# Replacements in a nanobody against an Amycolatopsis oxidoreductase

The target is a deazaflavin-dependent oxidoreductase of the nitroreductase family from Amycolatopsis, or possibly one domain of it. All structures and effects here come from computed models, with none measured.

Target sequence: MIFLTTTGARTGKKHRVTLGALDIDGRLVVVASAMGSPKHPAWYHNLRHNPLVTVETEAETFEAEAVLPPDRDELFAAVVEREPGFADYQARTTRVLPVVELRRLDG

Starting nanobody: QVQLQESGGGLVQAGGSLRLSCAVSGITVSTALMYWYRQAPGKQRELVAIIASSGRIIYADSAKGRFTISRDNTKNTVYLQMDNLKPEDTAVYYCNATKNYEPYWGQGTQVTVSS

Predicted complex (target, then binder):
């Protein structure tokens, strides 16, 4: 679990959410599942407008760039293999669940 | 134009087998994330199986040990072999191809398992 802070696309206000995150071969990944609801979560829309985000783990807080990787489909399969509940979320909706990679800045 | 066409559904007695096919045109199945889903009347659509471009395969718990997903790249077709069928497997089965955030759906094929 991590805390992700995004910047509101219209308001500029900070929006902090708790997310499950996975390390897939050294890549920190979150899925915009919203438990399979028909709309993308607000934090996904926010990072699409401003990809600079703050990540809080148990050990540290850091700034990151949120990106939509070109190998999204393979990453999603790896996510489902590790955490099958994401397949249930995908099945509840017709939207393709975005997979977001959080790339640490100033590494 | 991308088209997916499921076939192979029908009526079968419990304990029997069916093989579903998803013939795909307009997109190469080996480059897409391929799914089998099912939806029973009054229930939410649920995952059955995934095969990714890498060949990674994932089954839902309800399918493990009984169903096998595969693909034939020369025929651009994905299959679902369903063995030891149970009445609770009765559903419309859907093929989906997802690539570049674009989902493509087949029309579905009815599977009915009688007791």
């Amino acid at each position: 679990m991590i805390f992700l802070t995004t910047t509101g696309a219209r308001t500029g206000k900070k929006h902090r959410v708790t997310l499950g995150a996975l390390d897939i071969d050294g890549r920190l990944v979150v899925v915009a599942s919203a438990m399979g609801s028909p709309k993308h979560p607000a934090w996904y829309h926010n990072l699409r407008h401003n990809p600079l985000v703050t990540v809080e783990t148990e050990a540290e807080t850091f700034e990151a760039e949120a990106v939509l990787p070109p190998d999204r489909d393979e990453l999603f399969a790896a996510v489902v293999e590790r955490e099958p509940g994401f397949a249930d979320y995908q099945a509840r909706t017709t939207r393709v669940l975005p997979v977001v990679e959080l790339r640490r800045l100033d590494g | 134009q991308v088209q997916l066409q499921e076939s192979g559904g029908g009526l079968v007695q419990a304990g029997g087998s069916l093989r579903l096919s998803c013939a795909v045109s307009g997109i190469t199945v080996s480059t897409a994330l391929m799914y089998w889903y099912r939806q029973a009347p009054g229930k939410q659509r649920e995952l059955v199986a995934i095969i990714a471009s890498s060949g990674r395969i994932i089954y839902a718990d309800s399918a493990k040990g009984r169903f096998t997903i595969s693909r034939d790249n020369t025929k651009n077709t994905v299959y679902l072999q369903m063995d030891n069928l149970k009445p609770e497997d009765t559903a419309v089965y859907y093929c989906n191809a997802t690539k570049n955030y674009e989902p493509y759906w087949g029309q579905g094929t009815q599977v009915t398992v009688s007791s």

Residues are numbered sequentially along each chain, without an antibody numbering scheme.

The nanobody sits against a helical stretch of the target and the loop after it. In CDR2, Ser54 hydrogen-bonds to target Glu74, Arg56 forms salt bridges with Glu74 and Glu81, and Ile58 covers Ala77, Val80 and Glu81. In CDR3, Thr98, Tyr101 and Pro103 gather around target Val96. Leu33 in CDR1 meets target Asp73, while framework Tyr37 and Leu47 rest on target Ala91 and Ala87, respectively.

Each variant is made from, and compared with, the working design, meaning the best so far. Replacements are always on the binder.

## 1. Arg56→Tyr

Arg56 in CDR2 bridges target Glu74 and Glu81 and lies across Ala77 and Ala78. Predicted affinity declines sharply from the working design. The variant has no reliable pose, probably because a neutral ring cannot stand in for a positive charge between two carboxylates. Arginine stays.

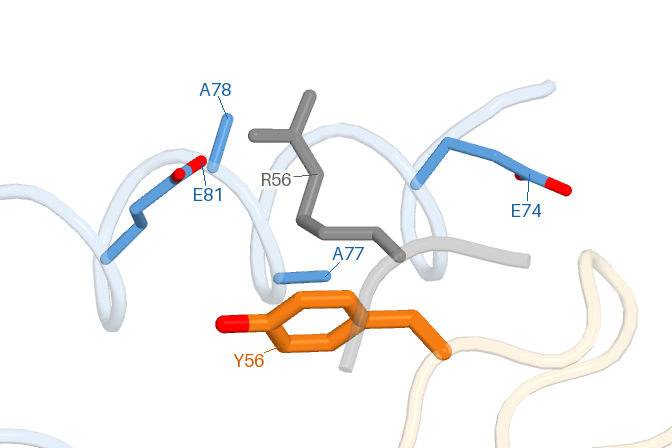
Arg56→Tyr near target Glu74, Ala77, Ala78 and Glu81, with the old side chain gray, the new one orange and target residues blue. Each close-up shows one of several predicted models, with close polar atoms joined by dashes; some don't hold up in repeat predictions, and the text doesn't count them.

## 2. Asn100→Asp

Asn100 in CDR3 only grazes target Asp73. The sequence containing aspartate is predicted to bind more loosely and is dropped. Contact at this position stays marginal, but neighboring Tyr101 loses its hydrogen bond to the backbone of target Val99. Any cost may therefore be indirect and specific to this arrangement of CDR3.

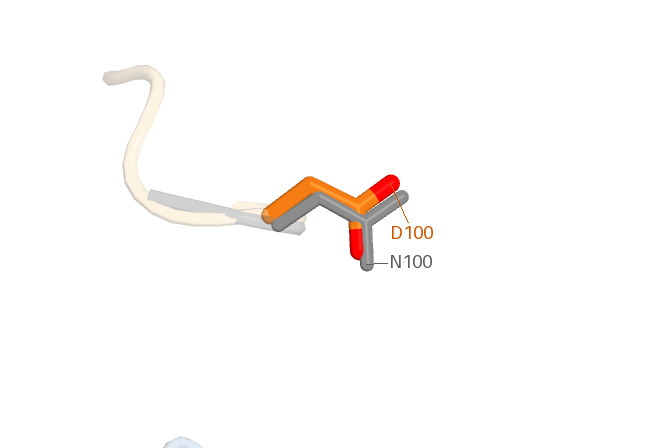
Asn100→Asp, with no target residue close enough to draw.

## 3. Ser53→Lys + Ile58→Tyr

In CDR2, Ser53 brushes target Glu74, and Ile58 packs against Ala77, Val80 and Glu81. With this pair, modelled binding is far down on the working design. No dependable pose emerges. Larger side chains may crowd CDR2 against the helix, though neither can be blamed individually. Both are discarded.

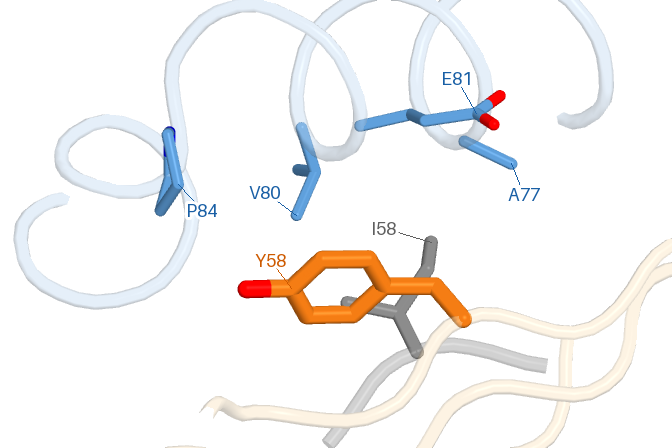
Ile58→Tyr near target Ala77, Val80, Glu81 and Pro84.

## 4. Pro103→Leu

Pro103 in CDR3 rests on target Val96. According to the prediction, the leucine variant binds better, and it becomes the working design.

Leu103 reaches target Gln90 and Thr94. Binder Tyr35 now meets target Phe76, and Tyr37 packs on target Ala87 and hydrogen-bonds to its backbone, although Tyr101 loses its bond to Val99. Leucine's longer reach and freer backbone plausibly let this face of the nanobody settle closer.

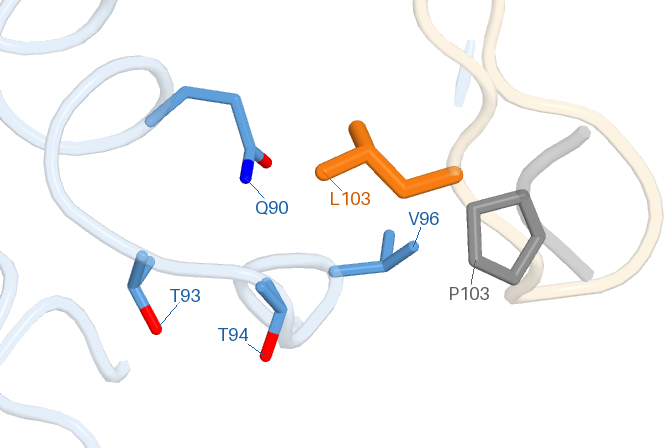
Pro103→Leu near target Gln90, Thr93, Thr94 and Val96.

## 5. Asn100→Asp

With Leu103 in place, Asn100 has no lasting target contact. This time aspartate is expected to leave the complex about as strong, and it is not kept.

Asp100 also stays clear of the target. Binder Thr98 loses a hydrogen bond to target Asp73, and Trp105 loses its packing on Ala91, without evident cost. The contrast with variant 2 suggests that the effect depends on the surrounding loop.

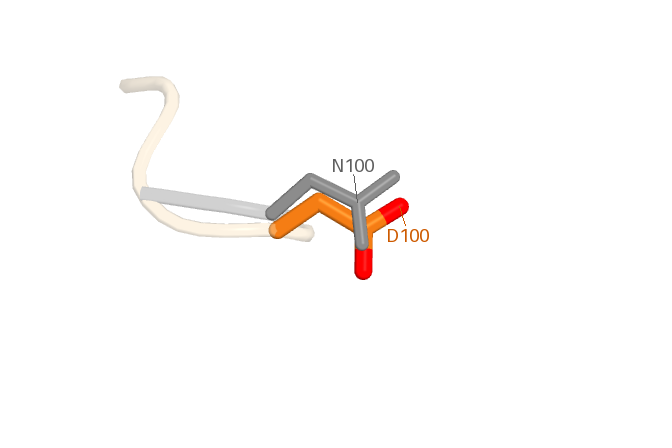
Asn100→Asp, again with no target residue near enough to draw.

## 6. Ile58→Val

In the working design, Ile58 lies against target Ala77 and Glu81. Valine is predicted to strengthen binding and is carried forward. Val58 keeps Glu81 and touches Val80 in place of Ala77. One carbon shorter but still branched and nonpolar, it may fit the helix more comfortably.

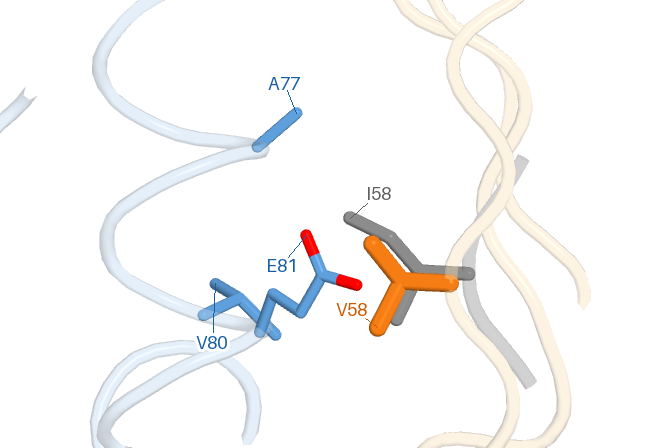
Ile58→Val near target Ala77, Val80 and Glu81.

## 7. Tyr101→Phe + Leu103→Ile

Tyr101 packs against target Arg72, Val96 and Pro98, and Leu103 against Gln90 and Val96. Computed affinity falls steeply, so the working design stands.

Phe101 only skims Val96, Ile103 trades Gln90 for Thr94, and the bond from binder Thr98 to target Asp73 disappears. Together these conservative replacements may reseat CDR3 unfavorably, but their effects cannot be separated.

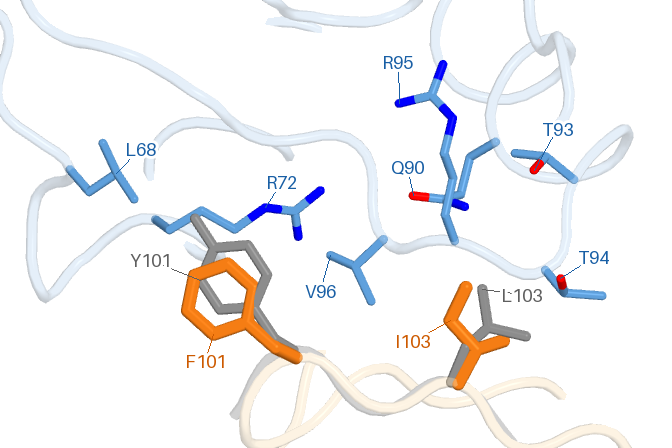
Tyr101→Phe + Leu103→Ile near target Leu68, Arg72, Gln90, Thr93, Thr94, Arg95 and Val96.

## 8. Thr28→Ser

Thr28 in CDR1 makes no persistent contact with the target. The serine variant is predicted to bind about as tightly and is not adopted. Ser28 is also out of reach, so the missing methyl group presumably matters little.

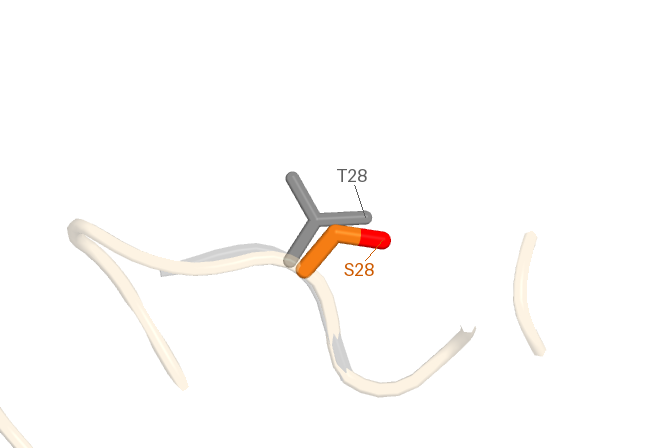
Thr28→Ser, with no target residue within drawing range.

## 9. Val58→Thr + Tyr101→Phe

Val58 touches target Val80 and Glu81, while Tyr101 covers Arg72, Val96 and Pro98. Modelled binding is far below the working design, and the pair is dropped.

Thr58 keeps only Glu81, Phe101 keeps only Arg72, and Thr98 again loses target Asp73. A hydroxyl at 58 may suit nonpolar Val80 poorly. Phe101 is common to this variant and variant 7, which makes it suspect, but it is never tested alone.

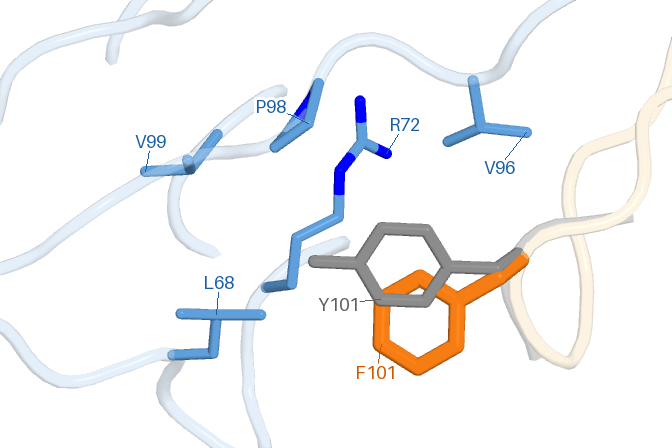
Tyr101→Phe near target Leu68, Arg72, Val96, Pro98 and Val99.

## 10. Ser53→Ala

Ser53 sits at the fringe of the interface, just reaching target Glu74. According to the prediction, the alanine variant binds much like the working design. Ala53 makes the same faint contact, suggesting that the hydroxyl contributes little. Serine remains.

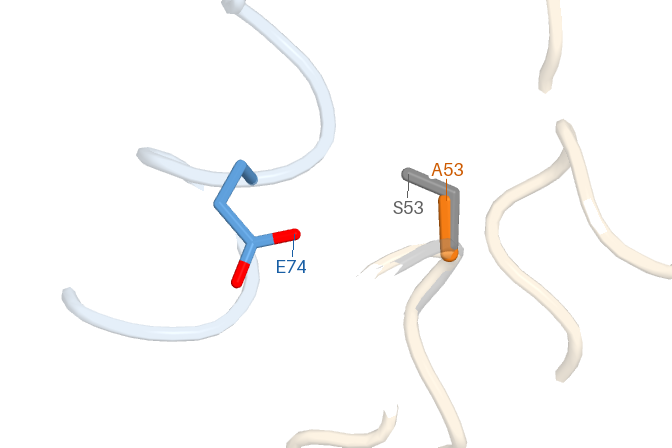
Ser53→Ala near target Glu74.

## 11. Tyr35→Asn + Thr98→Asn

Tyr35 in CDR1 packs on target Phe76, and Thr98 hydrogen-bonds to target Asp73 and touches Val96. The pair is expected to weaken the complex greatly and is not kept.

Asn35 has no steady partner, and Asn98 only brushes target Arg72, Asp73, Gln90 and Val96. Binder Leu33 also loses Phe76, and Tyr37 its packing on Ala87. Two polar amides may be a poor match for this partly nonpolar surface, though either could dominate.

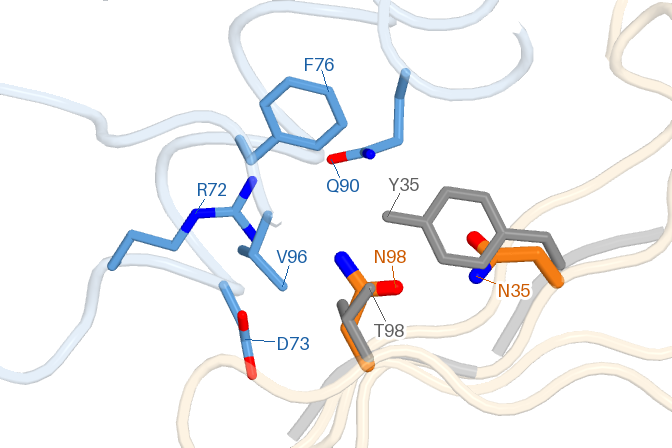
Tyr35→Asn + Thr98→Asn near target Arg72, Asp73, Phe76, Gln90 and Val96.

## 12. Ala52→Arg + Val58→Arg

Ala52 in CDR2 lightly touches target Glu74 and Ala77, and Val58 sits on Val80 and Glu81. The two arginines are predicted to weaken binding severely, and both are discarded. The model finds no convincing pose. The nearby glutamates offer opposite charges, but there may be too little room for such long side chains.

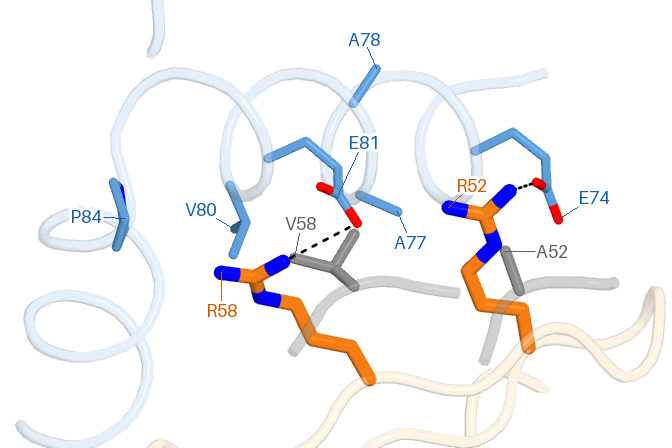
Ala52→Arg + Val58→Arg near target Glu74, Ala77, Ala78, Val80, Glu81 and Pro84.

## 13. Tyr101→Asp

Tyr101 lies against target Arg72, Val96 and Pro98. Predicted affinity with aspartate shows no real departure from the working design, which is retained.

Asp101 hardly reaches Val96, and Thr98 loses its bond to target Asp73, so the contacts do not explain the result. Longer-range attraction to target Arg72 might compensate, but no salt bridge appears.

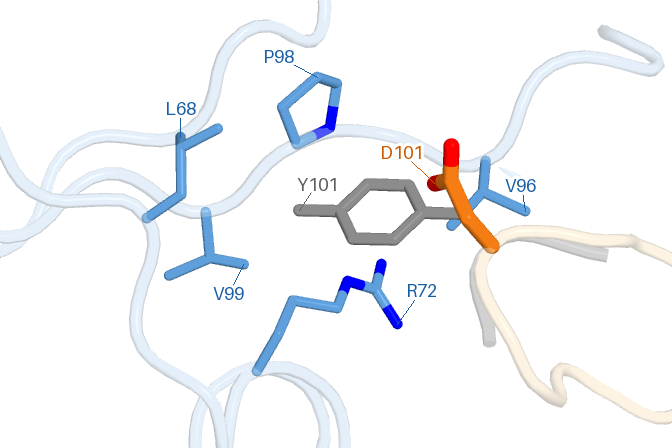
Tyr101→Asp near target Leu68, Arg72, Val96, Pro98 and Val99.

## 14. Tyr35→Leu + Tyr101→Trp

Tyr35 meets target Phe76, and Tyr101 spans Arg72, Val96 and Pro98. The sequence containing both replacements is predicted to bind more tightly and becomes the working design.

Trp101 keeps all three partners, while Leu35 has no stable contact. Binder Leu33 loses target Phe76, Val58 loses Val80, and Thr98 loses its bond to Asp73. The broader indole may cover its patch more fully, but the contacts show no clear gain, and neither replacement can take sole credit.

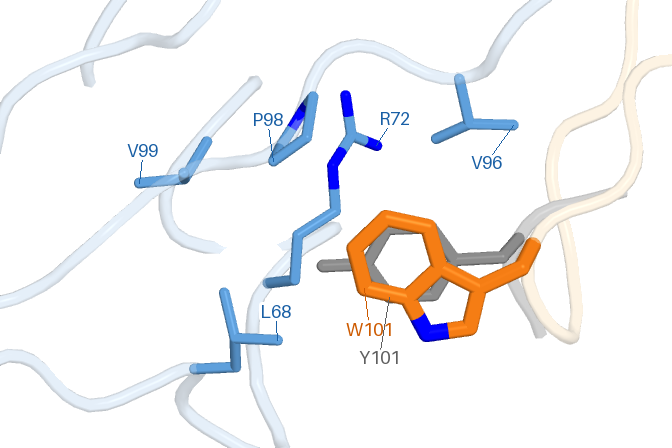
Tyr101→Trp near target Leu68, Arg72, Val96, Pro98 and Val99.

## 15. Glu102→Tyr + Leu103→Tyr

In CDR3, Glu102 grazes target Val96, and Leu103 packs on Gln90, Thr94 and Val96. With two tyrosines, modelled binding is down on the working design, and neither is kept.

Tyr102 remains peripheral. Tyr103 retains leucine's partners and adds hydrogen bonds to the backbone of target Thr93 and Thr94, so the contacts do not account for the decline. Burying a hydroxyl or removing the charge at 102 could outweigh the new bonds.

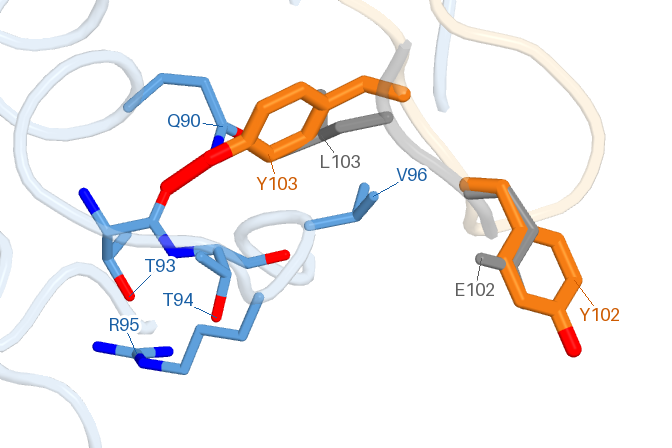
Glu102→Tyr + Leu103→Tyr near target Gln90, Thr93, Thr94, Arg95 and Val96.

## 16. Ala52→Phe + Ser54→Asn

Ala52 makes slight contact with target Glu74 and Ala77, and Ser54 hydrogen-bonds to Glu74. According to the prediction, this variant binds far worse, and it is dropped. Its pose is uncertain. Bulk at 52 may obstruct the helix, as suspected in variant 12, or asparagine may disrupt the bond to Glu74.

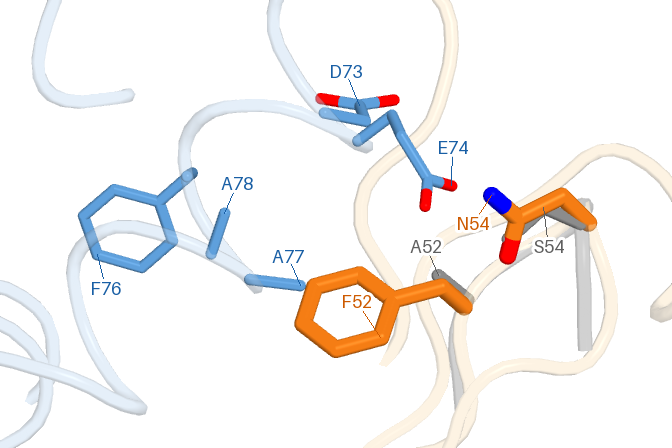
Ala52→Phe + Ser54→Asn laid onto the earlier design's pose, near target Asp73, Glu74, Phe76, Ala77 and Ala78.

## 17. Lys99→Leu

Lys99 in CDR3 only just reaches target Asp73. Leucine is expected to leave the strength of the complex essentially unchanged. Leu99 is equally marginal, suggesting that the lysine's charge gains little from Asp73. Lysine stays.

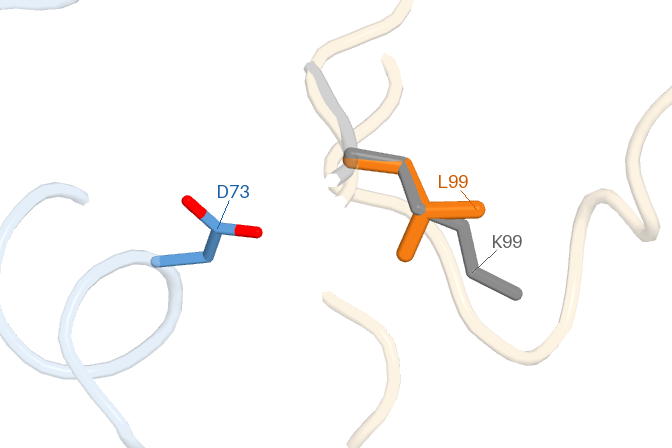
Lys99→Leu near target Asp73.

## The resulting design and what the target wants

The best design is variant 14, which differs from the start by Tyr35→Leu + Ile58→Val + Tyr101→Trp + Pro103→Leu. It is predicted to bind far better than the starting nanobody, with a confidently modelled interface.

Final sequence: QVQLQESGGGLVQAGGSLRLSCAVSGITVSTALMLWYRQAPGKQRELVAIIASSGRIVYADSAKGRFTISRDNTKNTVYLQMDNLKPEDTAVYYCNATKNWELYWGQGTQVTVSS

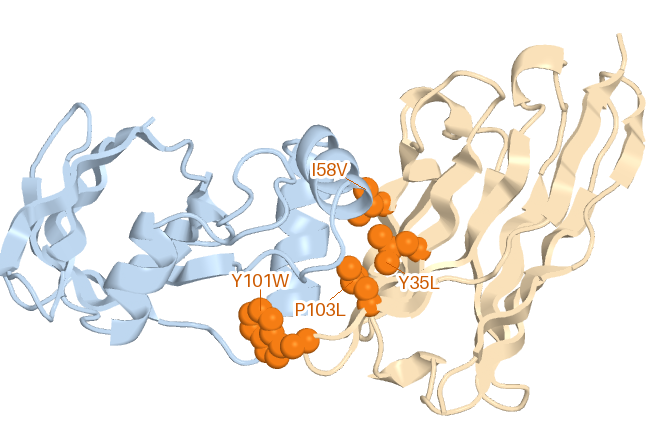
The whole final complex, with the target pale blue, the binder pale orange and side chains that differ from the start as orange spheres.

Along the target's helix, the predictions favor Arg56 between Glu74 and Glu81, with Ser54 also bonding to Glu74. They favor compact, nonpolar valine at 58 and small residues at 52 and 53.

Around target Val96, they favor leucine at 103, which also reaches Gln90 and Thr94, alongside Thr98. Trp101, selected together with Leu35, covers target Arg72, Val96 and Pro98, although aspartate's tolerance shows that a ring is not essential there. The framework completes the interface without having been varied: Tyr37, Arg45, Leu47 and Trp105 surround target Ala87 and Ala91, and Ile50 meets Val80.

The predictions argue against giving up Arg56 and against paired replacements that add bulk to CDR2. Phe101, asparagines at 35 and 98, and tyrosines at 102 and 103 also warrant caution, though each is tested only in combination. Conservative changes at 28 and 53, and leucine at 99, offer little. Extra hydrogen bonds do not by themselves make a better predicted binder.